# Shaping a minibinder against a Rhipicephalus coiled-coil domain-containing protein

The target is a coiled-coil domain-containing protein from Rhipicephalus, or possibly one domain of it.

Target sequence: MAEAASRESFAILCGMIEYVLTTSKLKLESSDYIPGGAFPEDESTRDALSQVLENTAFFGEIILRLPNIAHAVLNMNKAGAVVLNWAIGFSNSTELYDETTTKLINLVAQELGLVERDPNYHNPYAVKQAKSESPVPPTEPVPKKKKKKIQRGPRLSRAEL

Starting minibinder: QKFTAKEKKEFLKKYAFKSLNKIYIKAKNKLYALFYKKKNKNEDDDEEEEEEEEHEEFYEIFEETYERYMKREKKIDKLFEKYEKEEQ

This is the structural model for those sequences.
Amino acid sequence: MAEAASRESFAILCGMIEYVLTTSKLKLESSDYIPGGAFPEDESTRDALSQVLENTAFFGEIILRLPNIAHAVLNMNKAGAVVLNWAIGFSNSTELYDETTTKLINLVAQELGLVERDPNYHNPYAVKQAKSESPVPPTEPVPKKKKKKIQRGPRLSRAEL
Amino acid sequence: QKFTAKEKKEFLKKYAFKSLNKIYIKAKNKLYALFYKKKNKNEDDDEEEEEEEEHEEFYEIFEETYERYMKREKKIDKLFEKYEKEEQ
Repeated sequence: MAEAASRESFAILCGMIEYVLTTSKLKLESSDYIPGGAFPEDESTRDALSQVLENTAFFGEIILRLPNIAHAVLNMNKAGAVVLNWAIGFSNSTELYDETTTKLINLVAQELGLVERDPNYHNPYAVKQAKSESPVPPTEPVPKKKKKKIQRGPRLSRAEL
Repeated sequence: QKFTAKEKKEFLKKYAFKSLNKIYIKAKNKLYALFYKKKNKNEDDDEEEEEEEEHEEFYEIFEETYERYMKREKKIDKLFEKYEKEEQ
């Protein structure tokens, strides 16, 4: 049950995604682009379209991998939830996603309750969280000592040089 | 009027990977700043170790997801072979 720091980190990412989606939405709305319509000619409009498509898919996968944290943070950030709902519907209407990403976004919409879940809905990305939710009584506030984990994150920073 | 396979390929090559890389770098830098801030209290202060482990766990998921998305670049040509067949 020690997810408070992961919630803080998710909220930071959520705020950055919200800003990018909100900014891109305003740009797209001030343009002539219609989802599913003619391909936009303006470079700024194309960039905004790319920002919505790629960041929605990326953030959506993280939501599926951390669904309990995502629900908690999005319940506390209604503006973020609203723009994400818009972004999911908008992105699907463009028809620019490949088959795999289209399925991913459908799972995100079902997870977040933006569409009615299939009765057989299953989130295959959440296997880790399902295992960590085993019925361990919360009578043991056990501190975990794994200093190596902290260093592993920074060392995987994609040092190109 | 719908995008052709050629238009989709040009769009993905020019814009999509640039867009994701920008958000990744910004998010990583912000998470690093949070991580270093907590590390600086580390000399005789044991209370922060549990939070550092939780940050590392999120960071691993974040990095793994980013890596999956960057590998899509290697699959673009195969994806567009499929789109071209569908249009022919």

All structures here are predictions, and every effect on binding is estimated from those models rather than measured.

## The binder's two helices

The first step is H55F, in the binder's second helix, where the histidine rests against target A5 and hydrogen-bonds to target S9. Predicted affinity rises, and this design becomes the reference, the best so far and the base for the next swap. The binder settles differently, with F55 touching I150 in the target's tail instead. A nonpolar ring suits isoleucine, though the benefit may come from the repositioning as a whole.

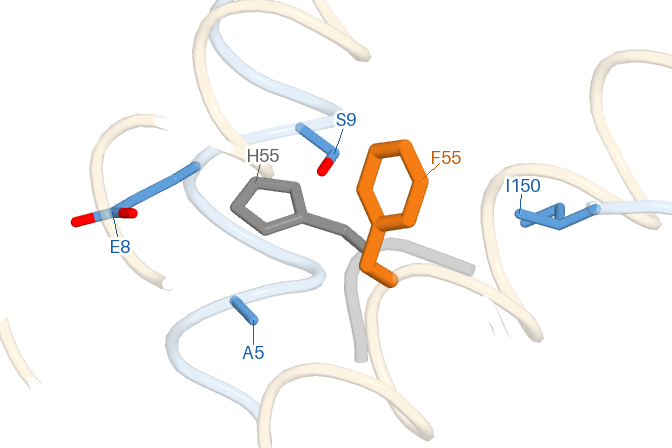
H55F with target A5, E8, S9 and I150; in the close-ups the old side chain is gray, the new one orange and target residues blue. The close-ups each come from a single predicted structure, whose polar contacts are dashed; the text follows the consensus of the predictions, so the two can differ.

Next comes A16M in the first helix, where the small alanine touches only target E54. The design is predicted to bind better, so the swap is carried forward. Methionine reaches target S50 and L53 as well as E54, and as the binder moves, its E10 meets target F39 and forms a salt bridge with R46. The long, flexible side chain probably fills nonpolar space that alanine left empty.

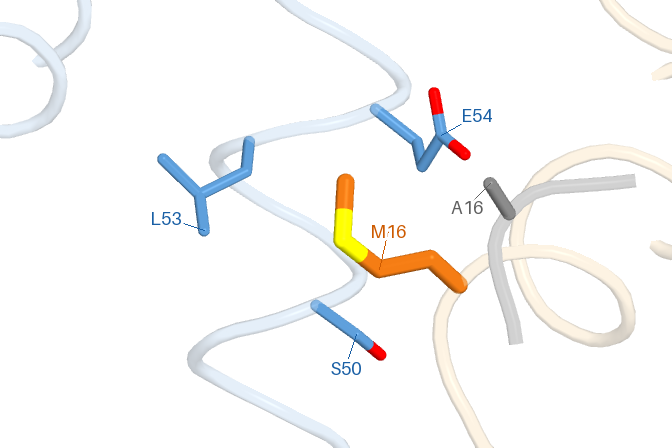
A16M beside target S50, L53 and E54.

E57D shortens an acidic side chain in the second helix that has no lasting contact with the target. The modelled interaction gets weaker, and the swap is dropped. Aspartate makes no lasting contact either, but the binder shifts and its S19 loses hydrogen bonds to target S50 and Q51. Aspartate favors helices less than glutamate does, so the cost may be indirect.

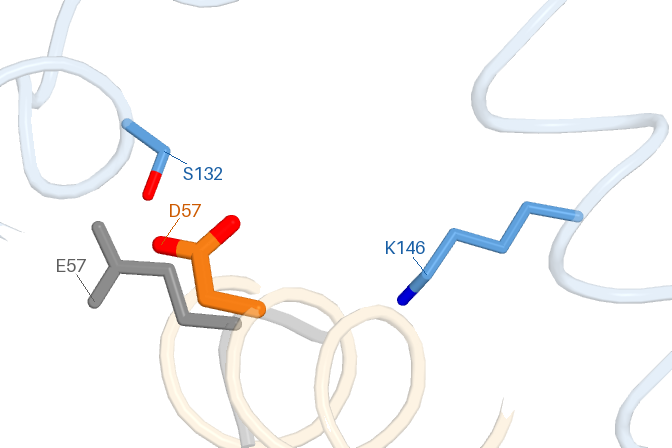
E57D near target S132 and K146, with the old binder superimposed on the new pose.

E49Y replaces a second-helix glutamate that only grazes target K149. Predicted affinity is essentially unchanged, and the reference stays. The tyrosine finds no stable partner, while the repositioned binder gains a salt bridge from its K14 to target E43 but brings its E73 near the like-charged target E54. A large ring seems to offer little with no surface to lie against.

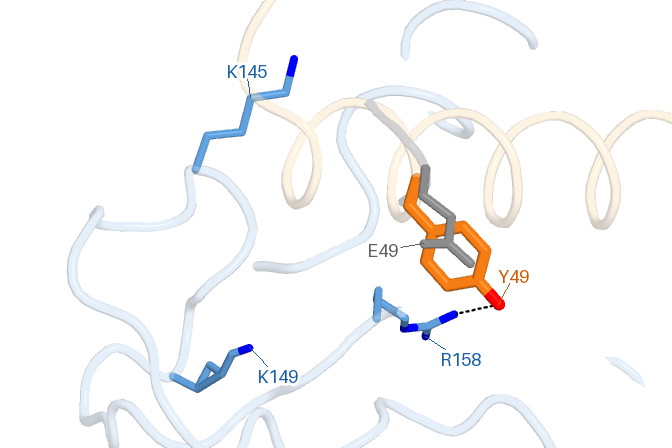
E49Y with target K145, K149 and R158.

## Along the target's helices

F58Y/E60Y changes two residues of the second helix. Binder F58 nestles against target S9, F10 and L66, and binder E60 forms a salt bridge with target R152. The pair is expected to hurt and is discarded. Y58 keeps the same neighbors, whereas Y60 gives up the salt bridge to touch and hydrogen-bond with target S134. A hydroxyl in a largely nonpolar site could be costly, as could the lost charge pair, but this step cannot separate them.

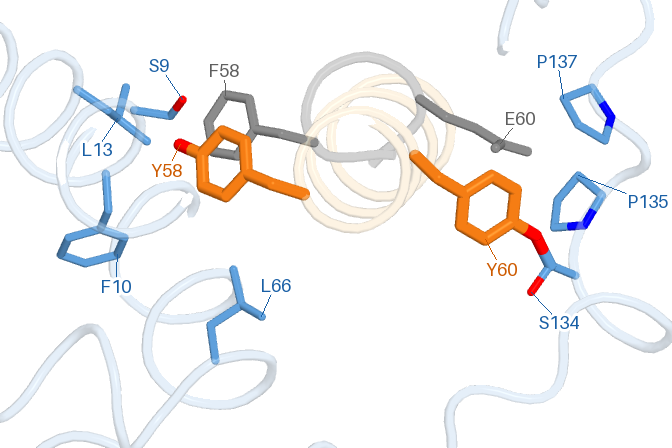
F58Y/E60Y among target S9, F10, L13, L66, S134, P135 and P137.

In the first helix, L20M replaces a leucine that leans on target F58. The design is predicted to bind about as well as the reference, which is retained. Methionine touches target E54 as well as F58, but the binder moves and its Y66 and Y69 lose contact with that same ring. The gain and the losses may cancel.

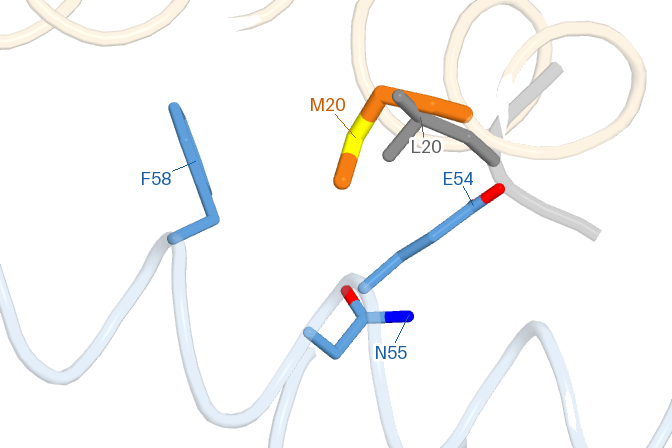
L20M next to target E54, N55 and F58.

Y69N alters a second-helix tyrosine that lies against target A57, F58 and E61, hydrogen-bonding to the A57 backbone and to E61. Predicted affinity falls, so the tyrosine stays. Asparagine still touches target F58 and bonds to E61, but no longer reaches A57. The binder also shifts, and its E10 loses target F39 and R46. The shorter side chain probably surrenders contact without supplying anything in exchange.

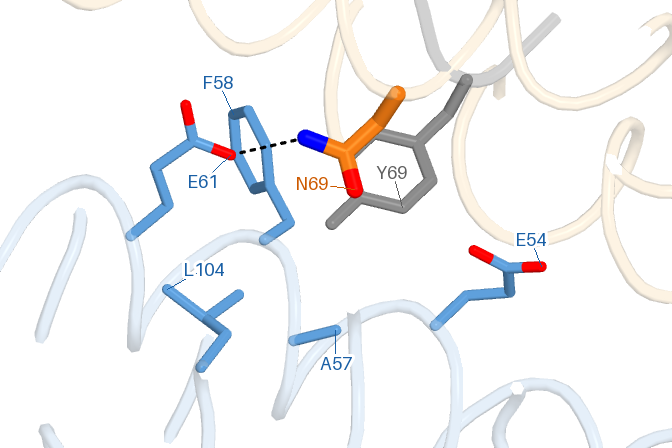
Y69N with target E54, A57, F58, E61 and L104.

K26L/L31Y acts on the first helix, where binder K26 lies along target M16 and binder L31 touches target S9. This design is predicted to bind worse and is set aside. L26 only brushes target M16, while Y31 contacts target S9 and I12 and hydrogen-bonds to the S9 backbone. Binder E10 again loses its partners as the complex rearranges. Leucine may lack lysine's reach, or tyrosine may displace the helix; neither swap can be blamed alone.

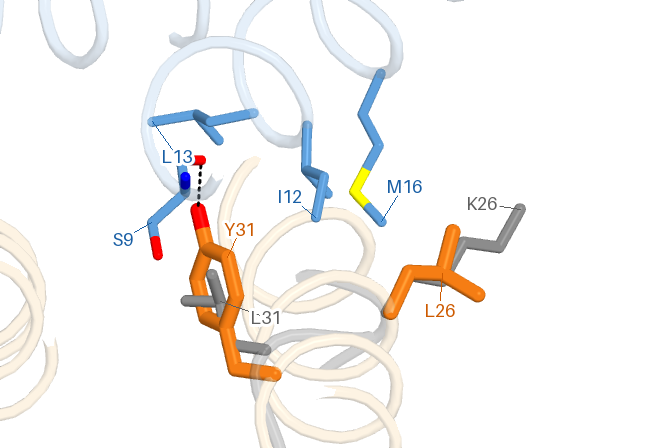
K26L/L31Y facing target S9, I12, L13 and M16.

F62L trims a second-helix ring that touches target L13 and F58. Predicted affinity holds roughly level, and the reference is unchanged. Leucine keeps target F58 but lets go of L13, and the binder resettles with a mix of gains and losses elsewhere. A smaller nonpolar side chain appears sufficient here.

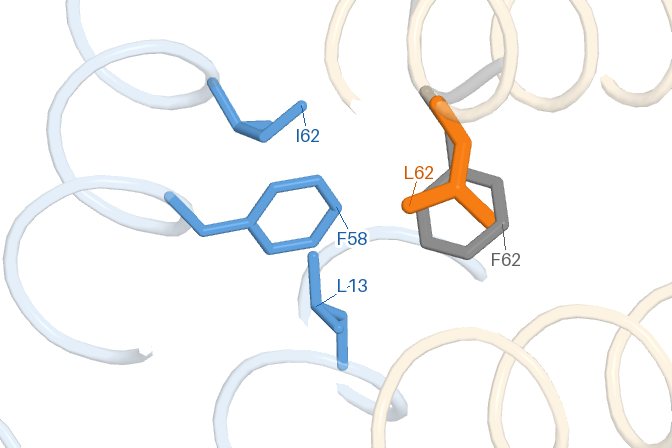
F62L beside target L13, F58 and I62.

Its neighbor is the site of I61V, where the binder's isoleucine sits against target R65 and L66. The modelled interaction is about as strong as before, so the swap is not adopted. Valine reaches both of the same residues, suggesting that isoleucine's extra carbon contributes little.

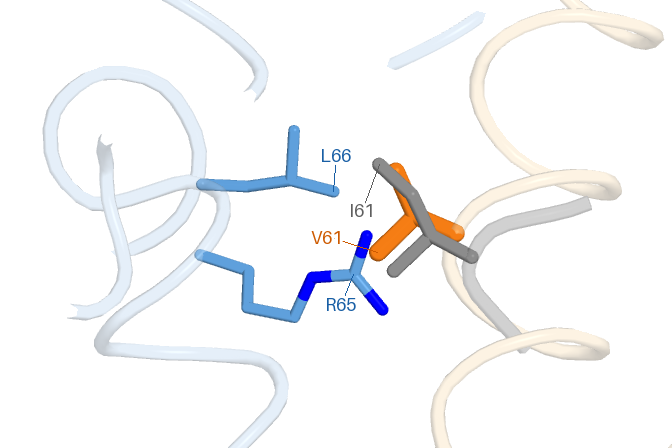
I61V against target R65 and L66.

## The target's acidic patches and their surroundings

Y69R returns to the binder tyrosine that contacts target A57, F58 and E61. Predicted affinity is higher, and this design takes over as the reference. Arginine abandons those partners for a salt bridge with target E54 and a hydrogen bond to target T101. Elsewhere, binder K14 pairs with target E43. Taken with Y69N, this suggests that the ring is dispensable if its replacement has the length and charge to find new partners.

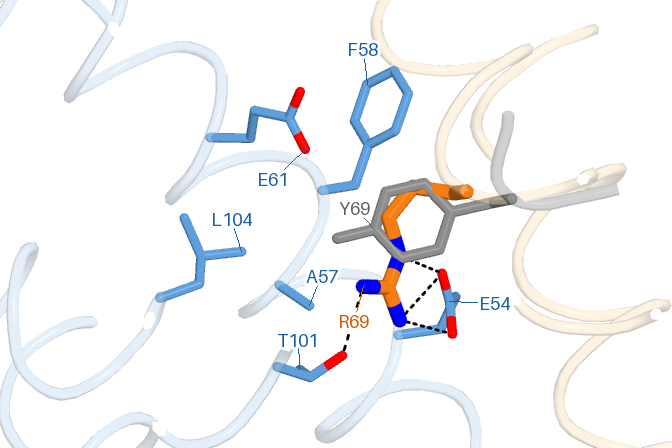
Y69R with target E54, A57, F58, E61, T101 and L104.

T65R lies one helical turn away. The binder's threonine is tucked against target F58, E61 and I62 and hydrogen-bonds to target R65. Predicted affinity drops sharply, and the swap is rejected. The model no longer places the binder with any confidence, so no new contacts can be described. Arginine is probably too large for this snug site, and it would bring a positive charge close to the target's own R65.

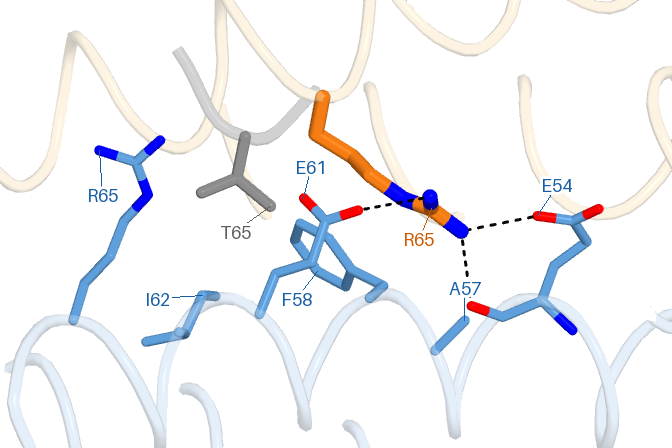
T65R amid target E54, A57, F58, E61, I62 and R65.

In the binder's N-terminal loop, K2R replaces a lysine that forms a salt bridge with target E95. The swap is expected neither to help nor to hurt appreciably, and lysine is kept. Arginine forms the same bridge, although the one between binder K14 and target E43 disappears. Either positive side chain seems to serve at position 2.

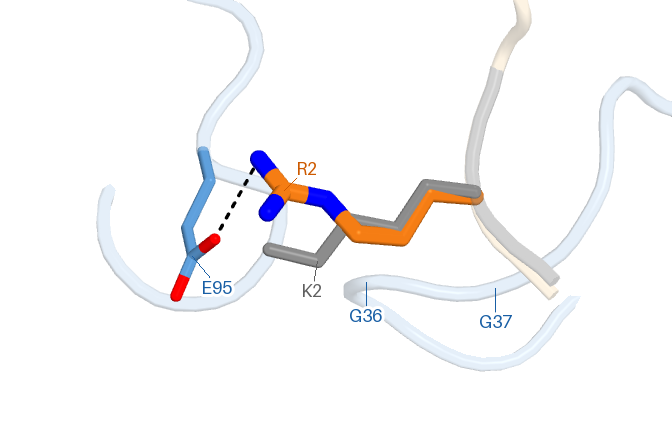
K2R near target G36, G37 and E95.

## The edges of the interface

L34Y/I76L changes a residue in each helix. Binder L34 touches target E8, S9 and I12, and binder I76 touches target D98. The modelled interaction gets stronger, and both swaps enter the reference. Y34 lies against target E8 and I12, and L76 stays on D98. Meanwhile binder R72 gains a salt bridge with target D98 and binder Y66 regains target F58, though binder K38 loses its bridge to target E8. The swapped residues acquire no new partners, so the benefit may lie in small adjustments around them, and neither can take the credit alone.

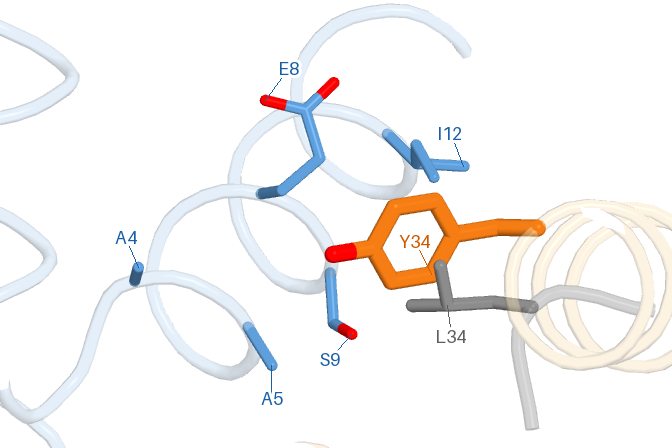
L34Y with target A4, A5, E8, S9 and I12.

E56L puts a nonpolar residue in place of a second-helix glutamate with no persistent target contact. Predicted affinity hardly moves, and the reference stands. The binder sits somewhat differently, but leucine also finds no partner, so it probably has no target surface to bury.

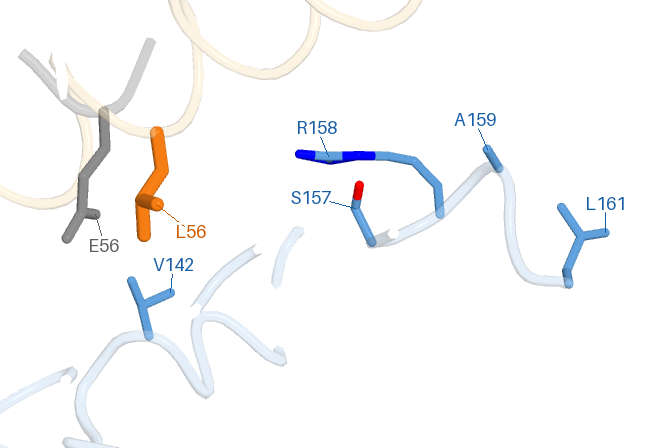
E56L near target V142, S157, R158, A159 and L161.

R72F replaces the second-helix arginine that pairs with target D98 and hydrogen-bonds to target T100. The design is predicted to bind much as the reference does, and the arginine remains. Phenylalanine rests against both residues, while binder R69 loses its bridge to target E54 and binder L20 loses target E54 and F58. Surface contact from the ring may offset these losses, but the contacts do not fully explain the tie.

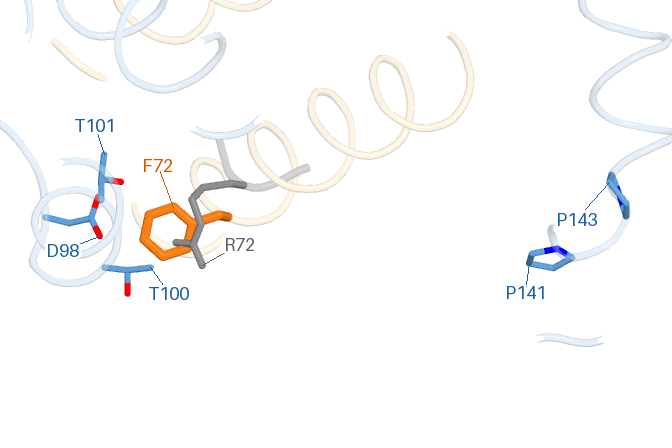
R72F with target D98, T100, T101, P141 and P143.

## What this target wants from a binder

The best design overall carries A16M/L34Y/H55F/Y69R/I76L. Its modelled interface is confident, and it is predicted to bind far better than the starting design.

Final sequence: QKFTAKEKKEFLKKYMFKSLNKIYIKAKNKLYAYFYKKKNKNEDDDEEEEEEEEFEEFYEIFEETYERRMKREKKLDKLFEKYEKEEQ

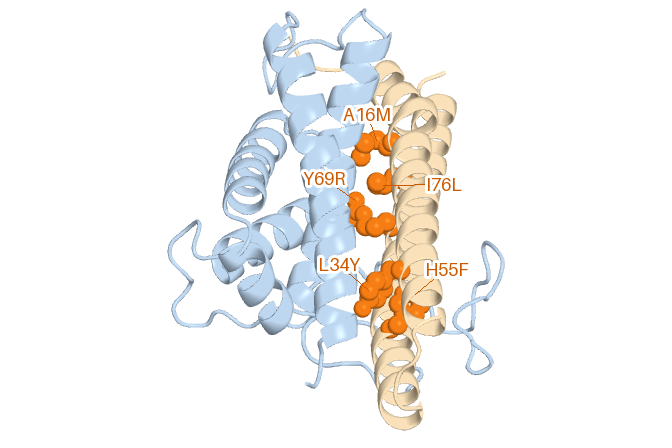
The whole final complex, with the target in pale blue, the binder in pale orange and the side chains that differ from the start as orange spheres.

The predictions favor a nonpolar core spread over both binder helices and the opening loop. Binder F3 and F11 cover the region around target F39, and binder M16 reaches target S50, L53 and E54, where it does better than alanine. Binder L20, I23, F62, T65 and Y66 gather around target F58, while the binder's own F58 sits on target S9, F10 and L66. Modest nonpolar changes at binder positions 20, 61 and 62 are tolerated. Position 65 appears to need a compact side chain.

Around that core, the models favor complementary charges: binder K2 with target E95, binder E10 with target R46, binder K14 with target E43, and binder R69 with target E54. Position 69 does best with the long, positive arginine, whereas position 72 accepts either arginine or phenylalanine. Y34 and L76 are favored as a pair. F55 is also favored, although it has no steady target contact in the final model and its role remains uncertain.

The predictions argue most strongly against arginine at binder position 65. They also disfavor asparagine at 69, aspartate at 57, and the combinations F58Y/E60Y and K26L/L31Y. Adding nonpolar bulk where there is no target surface to meet it, as at positions 49 and 56, brings no predicted benefit.